# Side-chain replacements in a minibinder against RuvA

The target is the Holliday junction branch migration complex subunit RuvA from the Parcubacteria group.

Target sequence: MIAYLKGSVSNVTGETATVIVNGTIGFQVWLAEDDLLTIKKGAEVEIFCYHHQSERSQELYGFLSLAKKYFFKLLIDRVAGIGPKSALKIIGKSKLETLLEAIRAGDVGRLIAGGLGKKTAEKIIIGLQDKIGDAGGERNIKFISPIYQEALEALQNLGYKRIEAGTALERIDLTEKTLEAVIKEALRML

Starting binder sequence: QNFFEALFEGISDDEFERRLAGYTDPQDRRFIRNLFEVIKRVKRAERRGEPGAAANLRLLYRAANA

Co-folded model of the target and the binder:
């Protein structure tokens, strides 16, 4: 199971990118539309992966952030009728934070305004509203909390690798903490 | 001078180790060592003119005092 790739982009299609790892191994990765628009042929990328296997196909889904990967997993695991390709389309339509804010608020209208069908938007609210909270609280949804994303970005800006920073943040109770307090606790672990 | 303020102003490795020796809690020692190393890294980035380095130093200072 491939969970992570770091390499150069050799080709971009309308739905996939090919990533060459160490100049020798190429992986075809399905990406959201917005991520495909931001990557360039020849660029160095880090991609978090979800390896999907079914009776008919084997696909590698990629995400430029761990938060997007986790939200993708929540969509396919918790929302009836949403498969990997549908989930990928959903996360490509709006910024992740915009989707999370609408879900937290139970705001079906905001999701529809973002390009989702009414039935799909309603199912998303039903399936995810209680899983997405400002504090998070649950280990498996921590990656999509606003404070987690702010802290992850801050630690990367301080020079920590994304994986190292994420690992530290997974061990921290984010409930009712400031960014500064979260960064302090992370530095105690790194 | 406060040890944390000395870290931000810059201290030698020898002075750092001398002052760190007064701390016994492993989590405190890890935090202080990481803070020292990160401050040095961000100060090097600032000297190179990298964007955001000054803001990163201010964030570290606020975190140390959180």
């Amino acid at each position: 199971m491939i969970a992570y790739l770091k390499g150069s982009v050799s080709n971009v299609t309308g739905e996939t990118a090919t990533v060459i790892v160490n100049g020798t191994i190429g992986f075809q990765v399905w990406l959201a539309e917005d991520d495909l628009l931001t990557i360039k042929k020849g660029a160095e990328v880090e991609i978090f992966c979800y390896h999907h296997q079914s009776e008919r196909s084997q696909e590698l889904y990629g995400f430029l952030s761990l938060a997007k990967k986790y939200f993708f997993k929540l969509l396919i695991d918790r929302v009836a009728g949403i498969g990997p390709k549908s989930a990928l389309k959903i996360i490509g339509k709006s910024k992740l934070e915009t989707l999370l804010e609408a879900i937290r608020a139970g705001d079906v209208g905001r999701l529809i305004a973002g390009g989702l069908g009414k039935k799909t938007a309603e199912k998303i609210i039903i399936g995810l509203q209680d899983k997405i909270g400002d504090a998070g609280g649950e280990r498996n949804i921590k990656f999509i909390s606003p404070i987690y994303q702010e802290a992850l970005e801050a630690l990367q800006n301080l020079g920590y690798k994304r994986i190292e920073a994420g690992t530290a943040l997974e061990r921290i109770d984010l409930t009712e903490k400031t960014l500064e307090a979260v960064i302090k606790e992370a530095l105690r672990m790194l | 001078q406060n040890f944390f303020e000395a870290l931000f102003e810059g201290i030698s490795d020898d002075e750092f180790e001398r002052r760190l020796a007064g701390y016994t809690d492993p989590q405190d020692r890890r935090f202080i060592r990481n803070l020292f190393e990160v401050i040095k890294r961000v100060k090097r980035a600032e000297r190179r003119g990298e964007p955001g380095a000054a803001a990163n130093l201010r964030l570290l200072y606020r975190a140390a005092n959180a």

All structures, gains, losses and neutral effects described here are computational estimates, not measurements.

## Binder helices 3 and 4

The predicted binding call for N34M/A63D is a large loss. In the starting design, binder Asn34 in helix 3 hydrogen-bonds to the backbone of target Leu187, and binder Ala63 in helix 4 rests against target Glu180 and Ile183. The candidate cannot be placed reliably on the target. Methionine gives up the polar amide, and aspartate would bring a negative charge close to Glu180, so either replacement could be responsible.

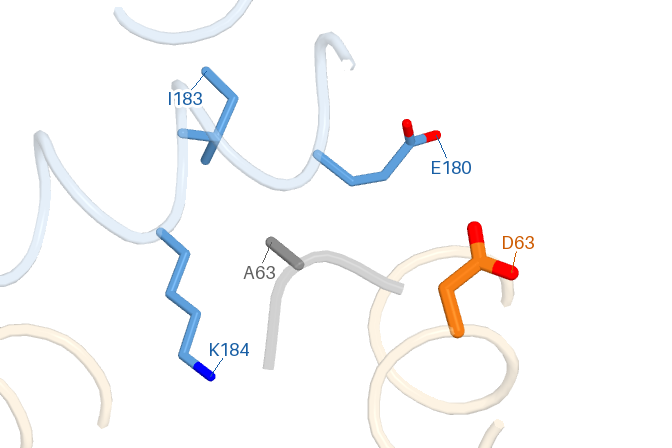
A63D is laid onto the earlier design's pose near target Glu180, Ile183 and Lys184, with the old side chain gray, the new one orange and target residues blue. Throughout, dashed lines are the polar contacts of just the one model drawn; the text counts only contacts that most of the models share.

It seems that R44A, when placed in the working design, is inconsequential for predicted binding. Neither arginine nor alanine makes lasting contact with the target from this helix 3 position, and Arg44 stays in the binder.

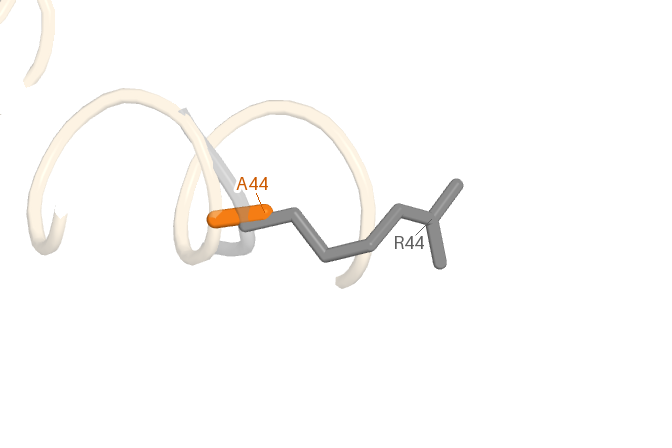
R44A is shown with no target residue close enough to draw.

The short version for V38I: binding is predicted to worsen. Both side chains lie against target Leu158 and Tyr160 from helix 3, but with isoleucine, nearby binder Arg41 loses its contact with target Gly159. The shape of isoleucine may fit less well, although the contacts offer no firm explanation. The starting sequence remains the working design.

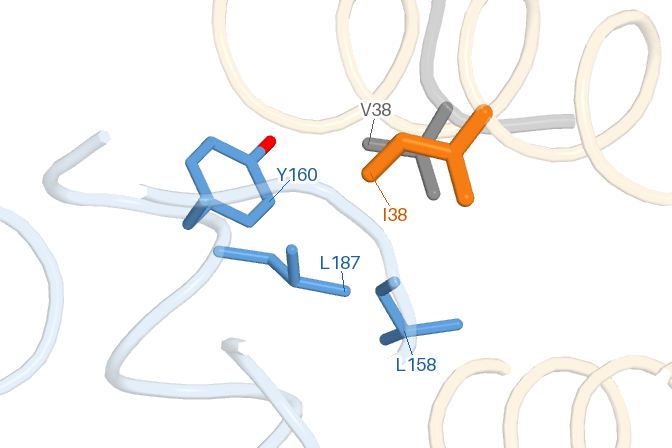
V38I is shown with target Leu158, Tyr160 and Leu187.

## Along the target helix bearing Glu180 and Arg188

The computed binding call for Q27G/A66V is a gain, and this candidate becomes the working design. Binder position 27, in helix 3, only grazes target Arg188 as either glutamine or glycine. At the binder's C-terminus, Val66 keeps alanine's contact with target Glu180 and its backbone hydrogen bond to target Lys184, while adding packing against Ala181 and Lys184.

Elsewhere, binder Asn34 gains a hydrogen bond to target Tyr160 and contact with Leu187, and binder Leu59 reaches target Ile183. Binder Arg41 and Ala63 lose touch with target Gly159 and Glu180, respectively. Fuller coverage of the target helix by valine is a plausible source of the gain, but neither replacement is tested alone.

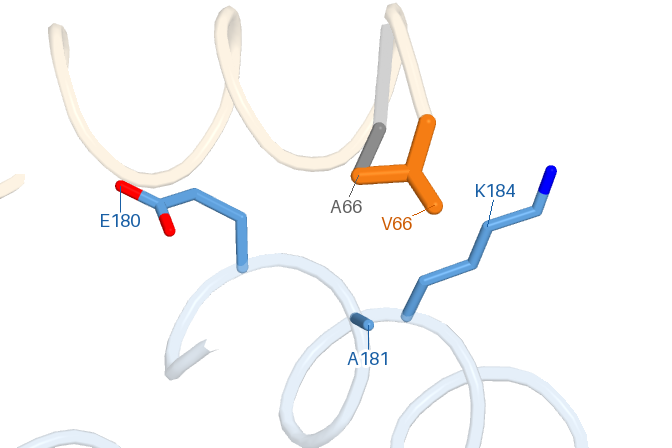
A66V is shown with target Glu180, Ala181 and Lys184.

In the working design, F31I appears strongly unfavorable to predicted binding. Binder Phe31, in helix 3, spans target Lys184, Leu187 and Arg188, whereas isoleucine no longer reaches Leu187. The hydrogen bond from binder Asn34 to target Tyr160 also disappears, as does the packing of binder Leu59 and Ala63 against target Ile183 and Lys184, respectively. New contacts, including one from binder Leu35 to target Leu187, do not make up the difference. The broad aromatic ring probably covers this surface in a way that a smaller, branched side chain cannot, and Phe31 is retained.

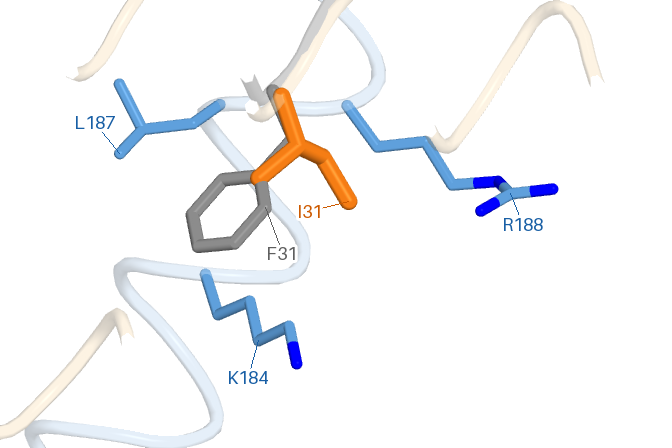
F31I is shown with target Lys184, Leu187 and Arg188.

The short version for L59F/V66I: much weaker binding is expected. Binder Phe59, in helix 4, touches target Leu179, Glu180 and Ile183 just as leucine does, and binder Ile66 keeps all of valine's partners. The losses lie between them, where binder Arg62 stops packing against target Glu180 and binder Ala63 against target Lys184. Added bulk may hold helix 4 away from the target, though the effect cannot be assigned to either replacement. Neither is carried forward.

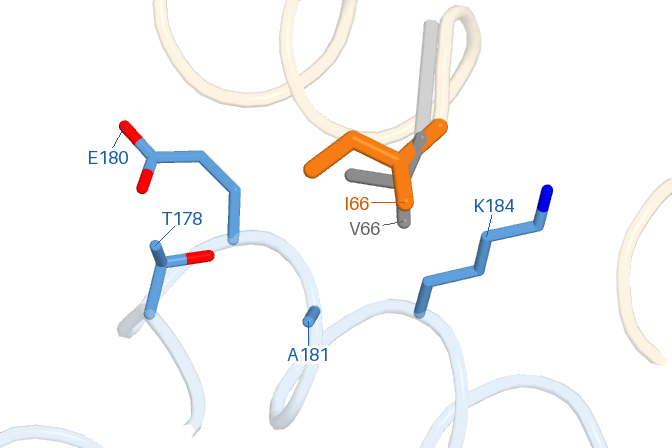
V66I is shown with target Thr178, Glu180, Ala181 and Lys184.

The modelled binding call for N34S is a loss. Serine preserves both the packing against target Leu187 and the hydrogen bond to its backbone, but lacks asparagine's bond to target Tyr160. Binder Leu59 also loses contact with target Glu180. The longer amide seems better able to bridge separate polar groups, and the binder keeps Asn34.

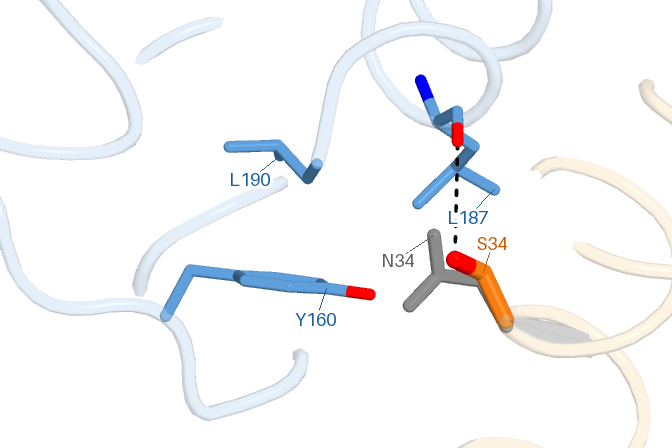
N34S is shown with target Tyr160, Leu187 and Leu190.

It seems that A63V, when placed in the working design, is favorable to predicted binding. Binder Ala63 contacts target Ile183 and Lys184, and valine keeps both while extending to Glu180. Binder Leu59 gives up its contacts with target Leu179 and Glu180, apparently at an acceptable cost. Valine's additional methyl groups probably fill spare room beside Ile183 and the nonpolar stems of the charged target residues. The working design now carries Q27G/A63V/A66V.

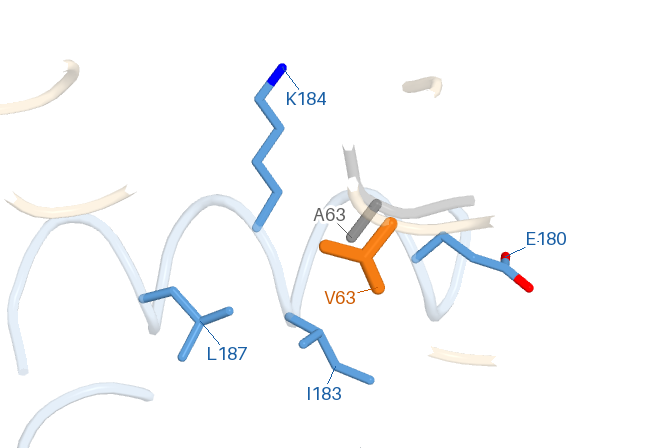
A63V is shown with target Glu180, Ile183, Lys184 and Leu187.

For F8M/R30I, the prediction in short is worse binding. Binder position 8, in helix 1, has no stable target contact before or after. Binder Arg30, in helix 3, lies along target Arg188 and Met189 and hydrogen-bonds to the backbone of Leu190, while isoleucine keeps only the Arg188 contact. Losing arginine's reach and hydrogen bond is the likelier cause, although F8M could affect the binder's own fold. Both replacements are dropped.

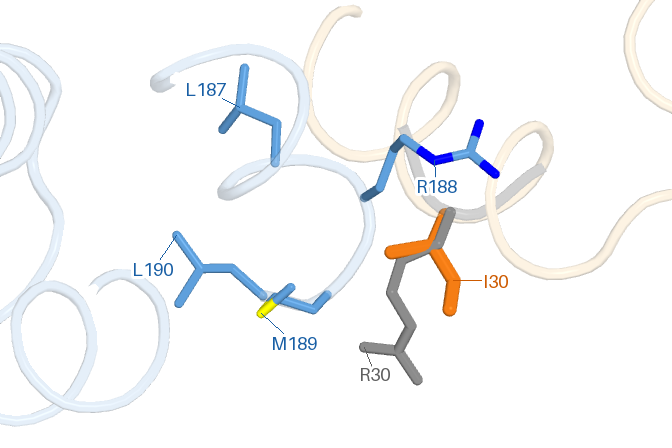
R30I is shown with target Leu187, Arg188, Met189 and Leu190.

The predicted binding call for V63F is a large loss. Phenylalanine still touches target Glu180 and Ile183 but loses Lys184. Binder Val66 also loses its packing against target Glu180 and Ala181, along with its backbone hydrogen bond to Lys184. The space at binder position 63 appears to have room for valine, which is kept, whereas an aromatic ring may pry the C-terminus away.

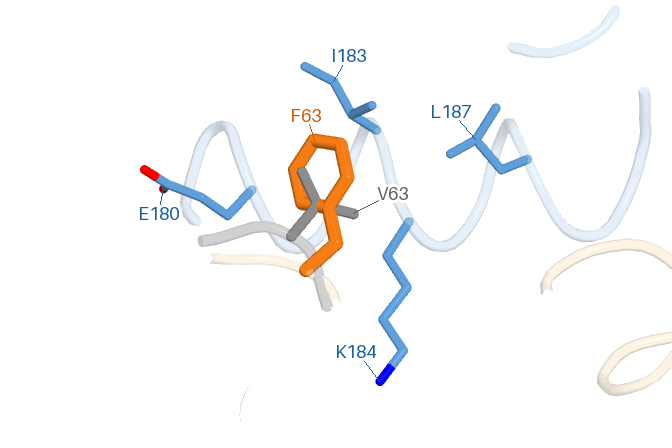
V63F is shown with target Glu180, Ile183, Lys184 and Leu187.

## Around target Leu158

R41L seems to make little difference to the computed binding of the working design. Binder Arg41, in helix 3, hydrogen-bonds to the backbone of target Leu158, while leucine has no persistent target partner. That bond may contribute little, as is common when water can satisfy the same groups. The replacement is not adopted.

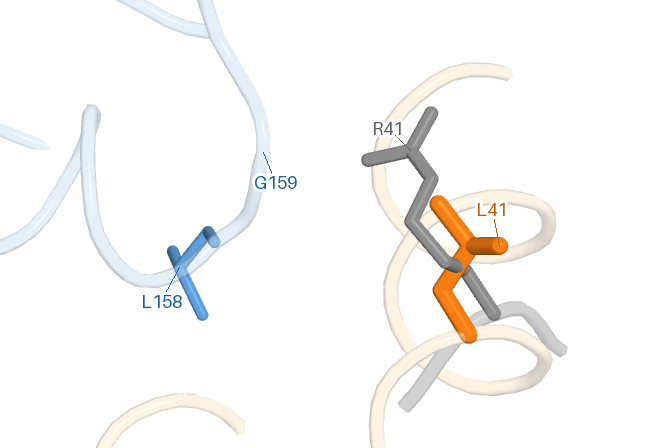
R41L is shown with target Leu158 and Gly159.

The short version for V38H: likely no change in modelled binding. Histidine maintains valine's packing against target Leu158 and Tyr160 and adds a hydrogen bond to Tyr160. The cost of partly burying a polar ring may offset the new bond. Because histidine is tolerated where isoleucine is unfavorable, size alone does not explain this position. The binder retains Val38.

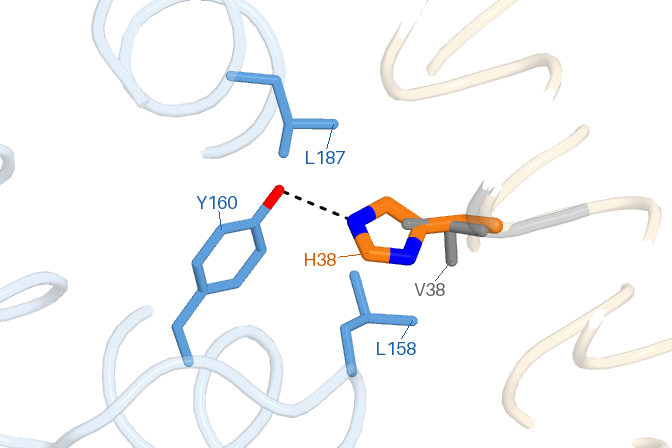
V38H is shown with target Leu158, Tyr160 and Leu187, with the old binder laid onto the new pose.

The computed binding call for N56R/L59Y is a loss. Binder Asn56, in helix 4, hydrogen-bonds to the backbone of target Asn157 and sits against Leu158, whereas arginine merely brushes Asn157. Binder Tyr59 keeps leucine's contact with target Ile183 and adds Ala154 and Glu180, but binder Arg62 and Val66 lose their packing against target Glu180 and Lys184, respectively. The missing hydrogen bond, crowding by the ring, or both could account for the result. The working design is unchanged.

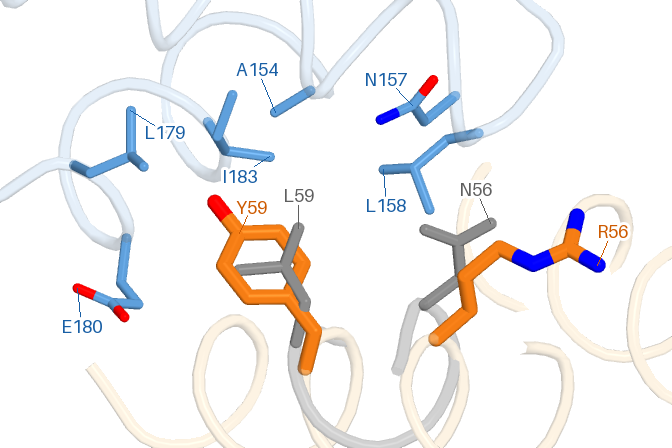
N56R/L59Y is shown with target Ala154, Asn157, Leu158, Leu179, Glu180 and Ile183.

## The binder's N-terminal region

It seems that N2S is inconsequential for predicted binding. It exchanges one small polar residue for another in a binder loop, and neither engages the target consistently. Asn2 is kept.

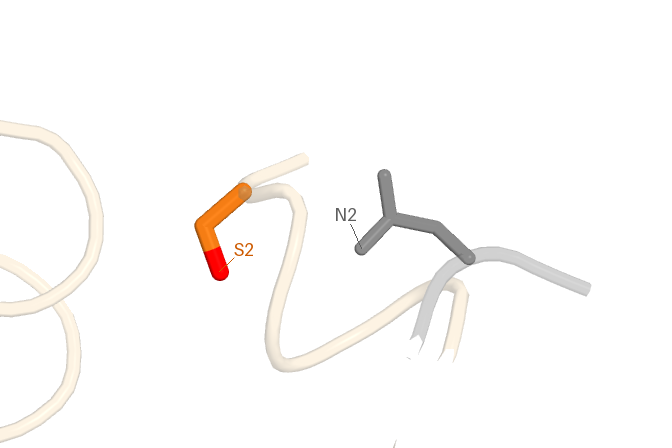
N2S is shown with the old binder laid onto the new pose and no target residue near enough to draw.

The short version for S12T: binding is expected to stay about the same. This binder loop position forms no regular contact with the target, with or without threonine's extra methyl group, and Ser12 remains.

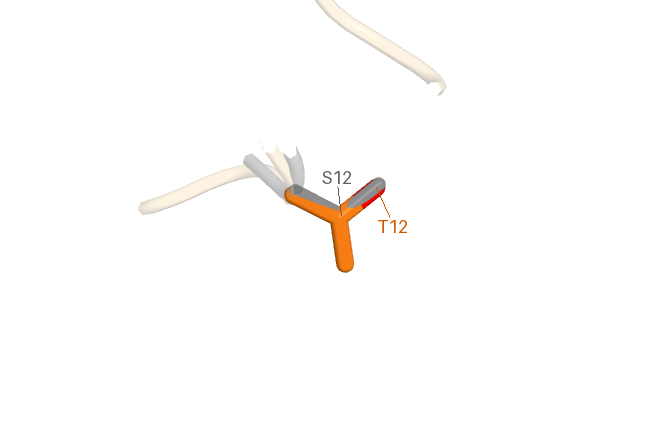
S12T is shown with no target residue within drawing range.

The modelled binding call for F4P is essentially no change. Neither residue holds a target contact from binder helix 1. Proline often disrupts helices, but may be tolerated this close to the start of one. It is not carried forward.

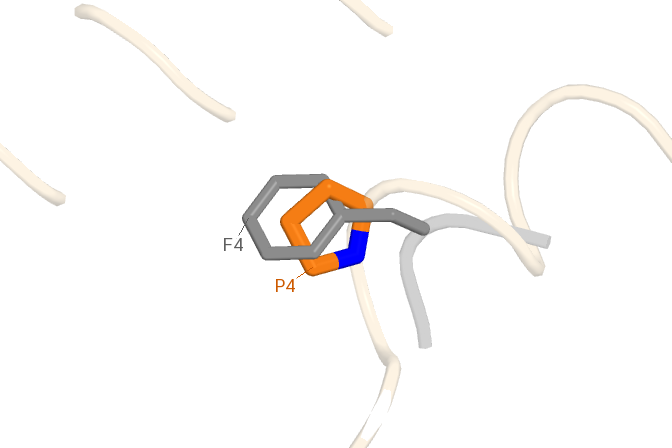
F4P is shown without target residues, as none lies close enough.

## The interface as a whole

The best design overall carries Q27G/A63V/A66V. It is predicted to bind far better than the starting design, and its interface is modelled with confidence.

Final binder sequence: QNFFEALFEGISDDEFERRLAGYTDPGDRRFIRNLFEVIKRVKRAERRGEPGAAANLRLLYRVANV

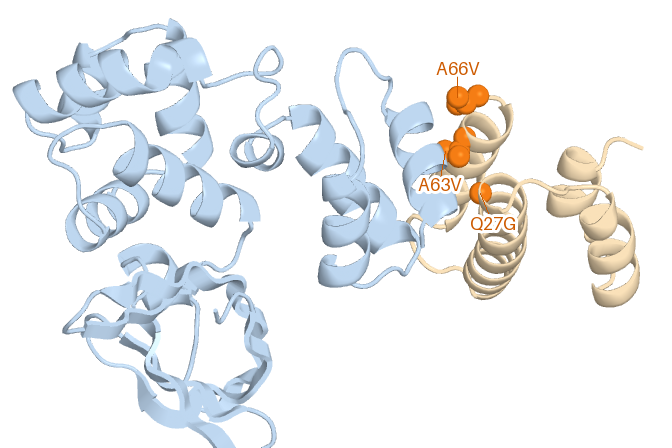
The final complex is shown with the target pale blue, the binder pale orange and the side chains that differ from the start as orange spheres.

On binder helix 3, the predictions favor an aromatic Phe31 across target Lys184, Leu187 and Arg188, and an Asn34 amide that, in the final model, bonds to the backbones of target Leu187 and Leu190. Binder Arg30 also reaches the Leu190 backbone, while binder Asp25 and Asp28, both untested, form salt bridges with target Arg188. Near target Leu158, binder position 38 accepts valine or histidine, binder Leu60 adds nonpolar packing, and binder Asn56 bonds to the backbone of target Asn157.

On helix 4 and the binder's C-terminus, the predictions favor compact nonpolar side chains facing target Glu180 through Lys184. The evidence is clearest for binder Val63, while Val66 is supported only together with Gly27. Beside them, binder Leu59 contacts target Ile183 and binder Arg62 pairs with target Glu180.

The binder replacements to avoid on these predictions are isoleucine at 31 or 38, serine at 34 and phenylalanine at 63. Paired replacements also caution, less directly, against aspartate at 63, extra bulk at 59 or 66, and removing the hydrogen bonds made by Arg30, Asn34 or Asn56. The replacements tried at binder positions 2, 4, 12, 41 and 44 leave predicted binding about the same.